A leucine on a helix near the C-terminus sat at the center of this site on the bacterial UPF0235 protein EDR02_08970. It belonged to a hydrophobic patch running from that helix to the neighboring strands, and the binder was a nanobody that covered the patch mostly with CDR3. All structures and binding effects here were calculated, and none was observed in an experiment.

Target: MRAILSDHPDGAVIEILCQPGAVRNELVGVHSDALKIRLSAPPERGRANRMLCGYVAEVLGVSRGDVRVQSGTRSRRKRLLVVAKSAKDVLVKVADALHRQA

Starting nanobody: QVQLVESGGGLVQAGGSLRLACIASGRTSLIQAMAWFRQAPGKEREFVAAISLRSGTTYYGESVKGRFTISRDNAKNTVYLQMNRLKPEDTAVYFCAANIINFEDISDPSVYYFWGQGTQVTVSS

Numbering is sequential along each chain, rather than by an antibody scheme. That leucine was target L91, initially contacted by binder I100, I101 and Y113 from CDR3. From CDR1, binder R27 formed a salt bridge with target D96. Each variant was compared with the parent, meaning the best design up to that point.

The predicted outcome of I101->Y was a large loss of binding. Binder I101 had nestled among target V30, L91, V94, A95 and L98, and with tyrosine no reliable pose emerged. A bulky ring with a polar tip probably did not fit that aliphatic hollow.

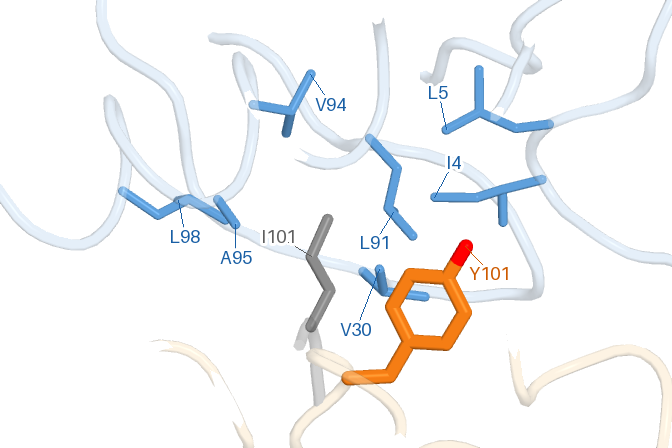
I101->Y laid onto the parent's pose near target V30, L91 and L98, with the old side chain gray, the new one orange and target residues blue. The close-ups each come from a single predicted structure, whose polar contacts are dashed; the text counts only contacts that most of the models share.

D108->S, in CDR3, was predicted to be favorable for binding. The aspartate had only grazed target M1, whereas serine settled against it. Removing a charge may have made close approach to the methionine easier. This variant became the parent.

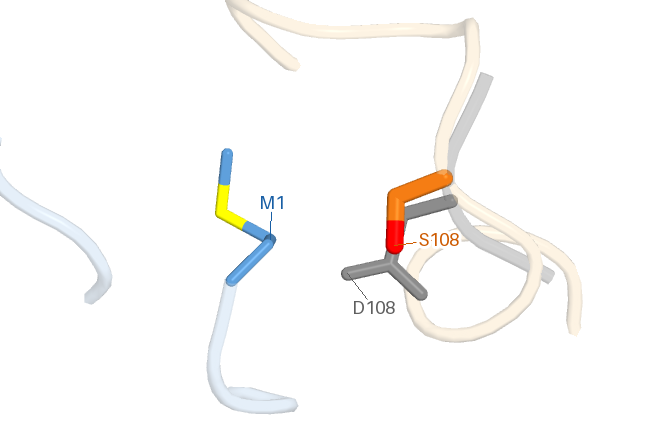
D108->S beside target M1.

The modelled complex with F103->M and D105->M, both in CDR3, was less tight than the parent's. Binder 103 kept target I4 but lost V30, while 105 touched target M1 before and after. Binder L30 also lost contact with target D96. Thinner coverage could explain the drop, but neither edit was isolated.

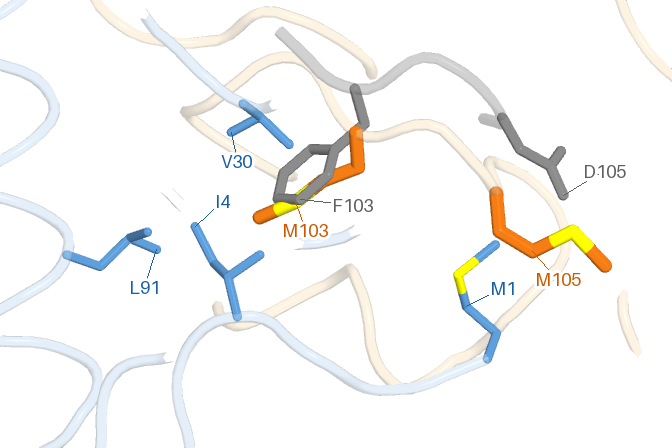
F103->M and D105->M with target M1, I4, V30 and L91.

Here's what I101->V with D105->M did: it sharply lowered predicted affinity. No dependable pose remained to show what became of their contacts with the target's hollow and M1. D105->M had now appeared in two weaker variants, which made it a suspect without proving the case.

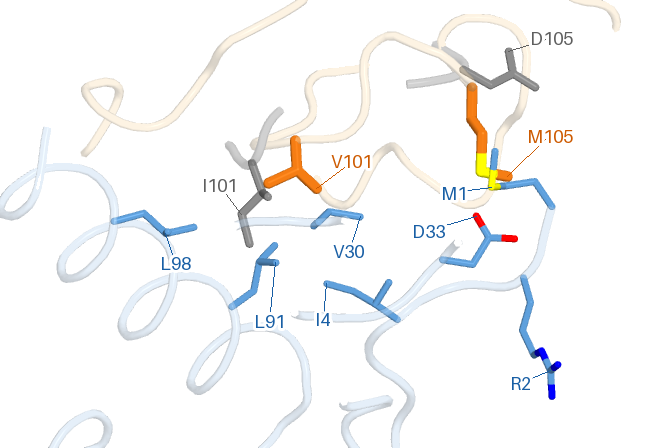
I101->V and D105->M laid onto the parent's pose near target M1, V30, L91 and L98.

According to the structural model, N99->M with F103->M increased binding. Binder 99, in CDR3, had no lasting target contact as either residue. M103 kept target I4 and V30 and added M1, and binder E104 gained a hydrogen bond to the target's S32 backbone. Since F103->M had also appeared in a weaker variant, its surroundings seemed to matter, perhaps through loop shape. Both edits were carried forward.

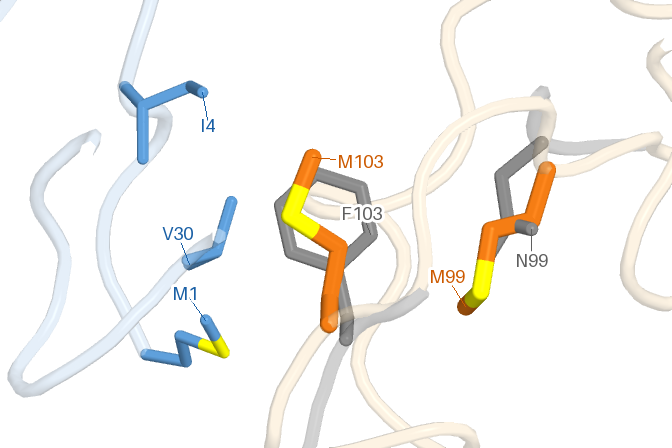
N99->M and F103->M, with target M1, I4 and V30.

The computed outcome of R27->Y, S110->T and Y113->H was a large loss of binding. The nanobody changed pose, and binder 27 traded its salt bridge with target D96 for contact with A102. In CDR3, binder 110 gave up a hydrogen bond to the target's M1 backbone and moved to K88. Binder 113 left target L5 and L91 for A95, losing its hydrogen bonds to the I4 and L5 backbone. Several anchors went together, so blame could not be assigned.

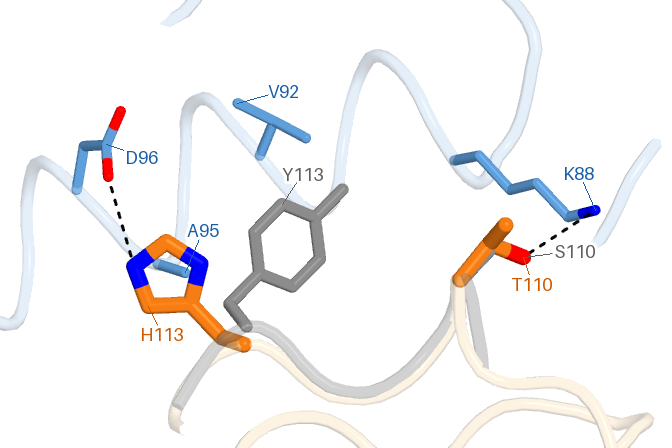
Y113->H and S110->T near target K88, V92, A95 and D96, with the old binder laid onto the new pose.

E104->S, in CDR3, was roughly neutral for predicted binding. The glutamate had touched target M1 and H31 and hydrogen-bonded to the S32 backbone, but it also sat near the like charge of D33. Serine, in a different pose, merely brushed target A3. Relief from repulsion may have offset the lost contacts, though the changed pose left that uncertain. The parent stayed.

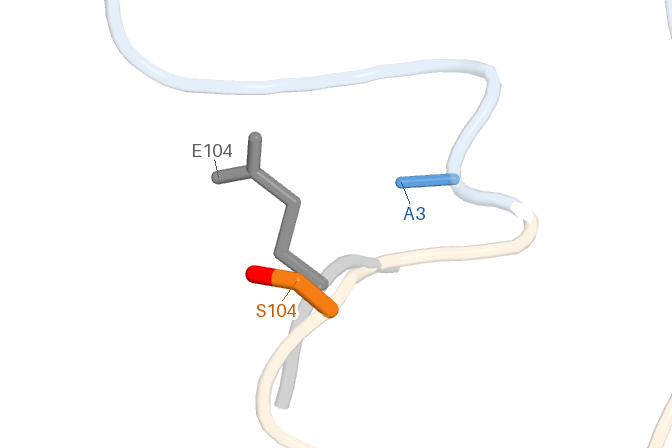
E104->S near target A3, with the old binder laid onto the new pose.

The variant with M103->F and S110->E was expected to bind less tightly than the parent. Phenylalanine kept target I4 and V30 but exchanged M1 for A3. Glutamate at binder 110 touched target M1 without serine's backbone hydrogen bond. Either change around the target's N-terminus could have been responsible.

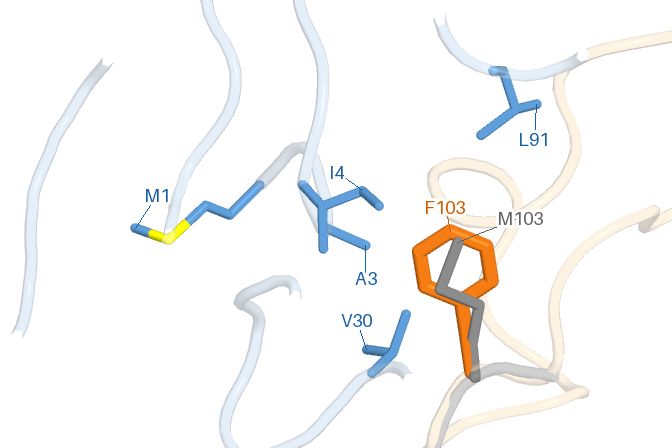
M103->F with target M1, A3, I4 and V30.

Together, L30->R and I100->L lowered predicted affinity. Binder L30, in CDR1, had lain against target A95, D96 and H99. In a new pose, arginine instead hydrogen-bonded to the backbone of target V28 and L98. Binder 100 went from resting on target L91, V92 and A95 to skimming V30 and A95. The new polar contacts apparently did not repay the lost hydrophobic fit along the helix.

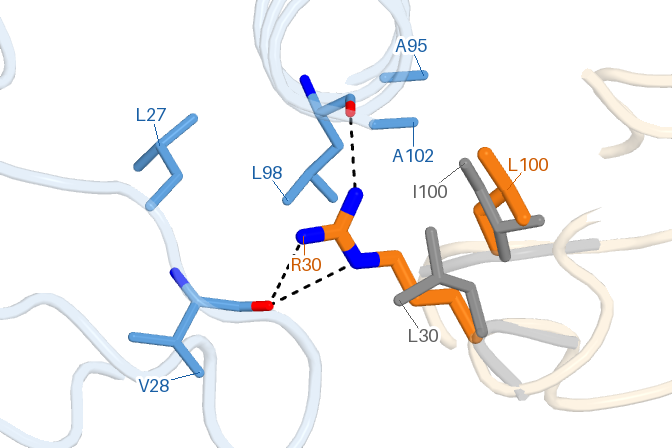
L30->R and I100->L near target V28, A95 and L98, with the old binder laid onto the new pose.

In the model, I100->V with M103->F decreased binding. The shorter valine kept target L91 and A95 but no longer reached V92, and phenylalanine kept target I4 and V30 but lost M1. Both variants restoring F103 had now fared worse, although each carried another edit.

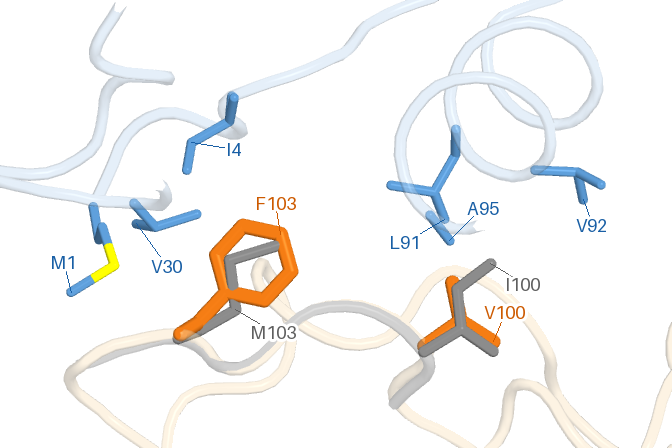
I100->V and M103->F with target M1, I4, V30, L91, V92 and A95.

The predicted outcome of Y113->H on its own was a large loss of binding. Tyrosine had touched target L5 and L91 while hydrogen-bonding to the backbone of I4 and L5. Histidine kept only L91, and binder M103 also lost target I4. The shorter, more polar ring probably could not bridge helix and strand. This edit alone might account for the earlier decline of the variant containing it.

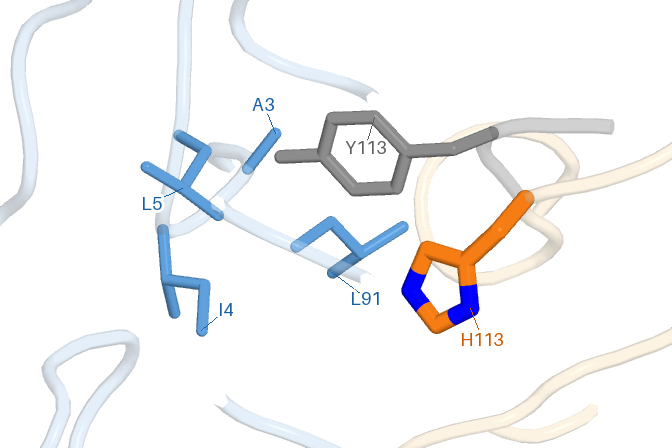
Y113->H with target A3, I4, L5 and L91.

S29->N with I101->V was computed to be favorable for binding. Binder S29, in CDR1, had hardly reached target H99, and asparagine made no persistent contact. Valine kept target L91, A95 and L98 but lost V94, so the contacts did not explain the gain. The hollow evidently could accept valine, suggesting that its earlier failure came from D105->M or the different parent. Both edits were carried forward.

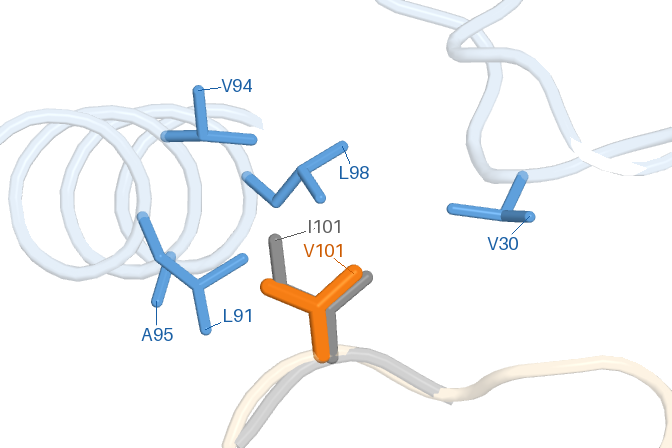
I101->V with target V30, L91, V94, A95 and L98.

The variant with L30->A and Y113->H was predicted to bind far less tightly than the parent, and it had no reliable pose. Alanine shortened the side chain that had touched target A95 and D96, while histidine replaced the tyrosine spanning target L5 and L91. Because Y113->H had been so costly alone, this said little about L30.

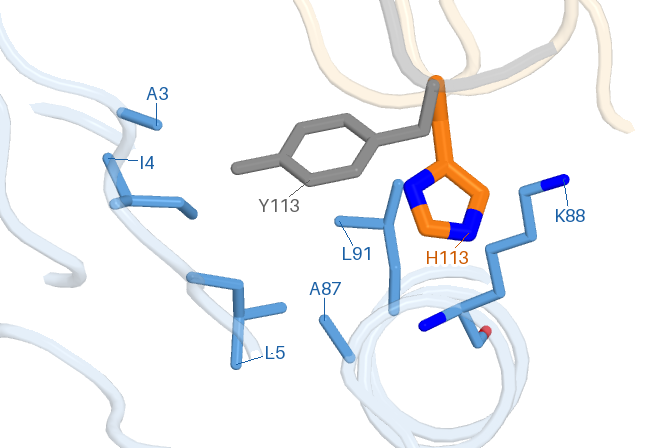
Y113->H laid onto the parent's pose near target I4, L5, K88 and L91.

Here's what R27->H, S110->H and F114->L did: they greatly lowered modelled affinity. The pose changed, and binder 27 again left its salt bridge with target D96 for A102. Binder 110 moved from the fringe of target M1, R2 and A3 to a hydrogen bond with K88. Binder 114, at the end of CDR3, left target K88 for H99. The new hydrogen bond did not seem to make up for the displaced contacts.

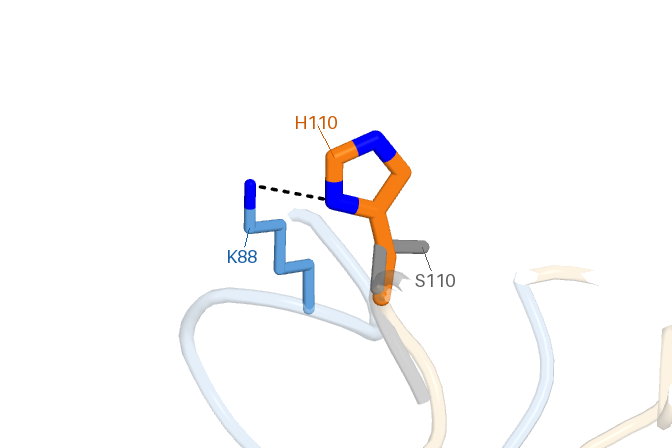
S110->H beside target K88, with the old binder laid onto the new pose.

According to the model, Y113->N with F114->Y greatly decreased binding, leaving no trustworthy pose. Asparagine lacked the ring and reach that had linked target L5 and L91, which was the likelier cause. The effect of adding a hydroxyl to binder 114 beside target K88 could not be separated out.

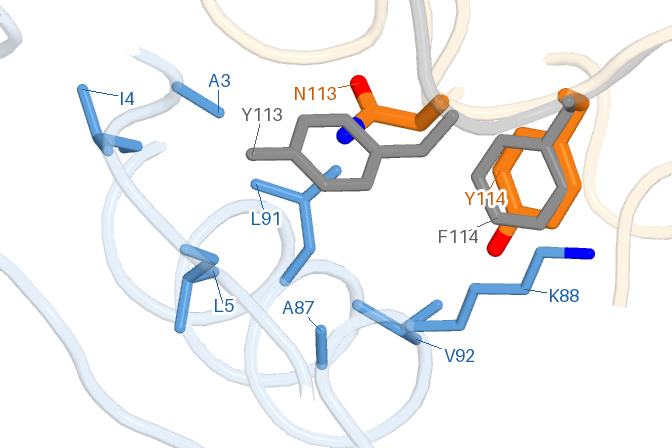
Y113->N and F114->Y laid onto the parent's pose near target L5, K88, L91 and V92.

The computed outcome of F114->M was a large loss of binding. Phenylalanine had leaned on target K88, whereas methionine met H99 in a different pose. A flat ring can lie along a lysine's hydrocarbon stem, and that may have helped orient the nanobody. It might also have supported the base of CDR3.

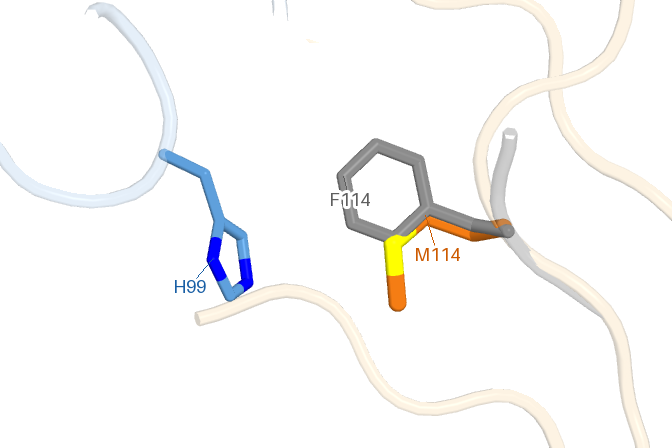
F114->M near target H99, with the old binder laid onto the new pose.

The combination of N29->D, L53->W and S110->L was predicted to be favorable for binding. Neither binder 29 nor 53, in CDR2, held a target contact before or after. Serine 110 had only skimmed target M1, R2 and A3, while leucine lay against M1 and R2. That added nonpolar contact was the most visible explanation, though no variant isolated it. All three edits were kept.

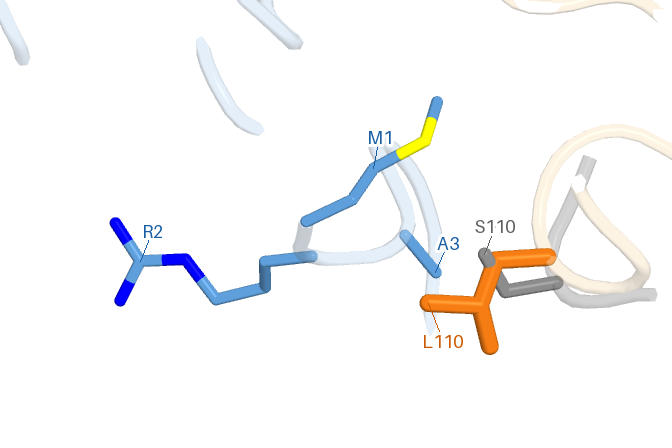
S110->L with target M1, R2 and A3.

This last variant was the best overall, with a confidently modelled interface and far better predicted binding than the start. It carried S29->D, L53->W, N99->M, I101->V, F103->M, D108->S and S110->L.

Final nanobody: QVQLVESGGGLVQAGGSLRLACIASGRTDLIQAMAWFRQAPGKEREFVAAISWRSGTTYYGESVKGRFTISRDNAKNTVYLQMNRLKPEDTAVYFCAAMIVNMEDISSPLVYYFWGQGTQVTVSS

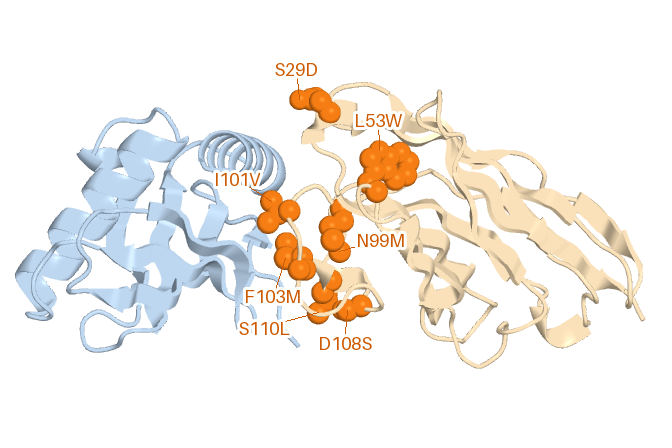
The final complex, with the target pale blue, the binder pale orange and side chains that differ from the start as orange spheres.

For this target, the predictions favored a hydrophobic core around L91, held in place by aromatic residues. The clearest preferences were for binder Y113, spanning target L5 and L91 with a hydrogen bond to the strand backbone, and binder F114 against target K88. Binder 101 suited a compact aliphatic side chain, isoleucine or valine. With less certainty, the predictions favored binder I100 and L30 along the helix, M103 over target I4 and V30, and R27 paired with target D96. Near target M1, they favored serine at binder 108 and probably leucine at 110, while 104 tolerated serine as well as glutamate. The changes to avoid were tyrosine at binder 101, shorter polar residues at 113, loss of the ring at 114 and, more tentatively, methionine at 105.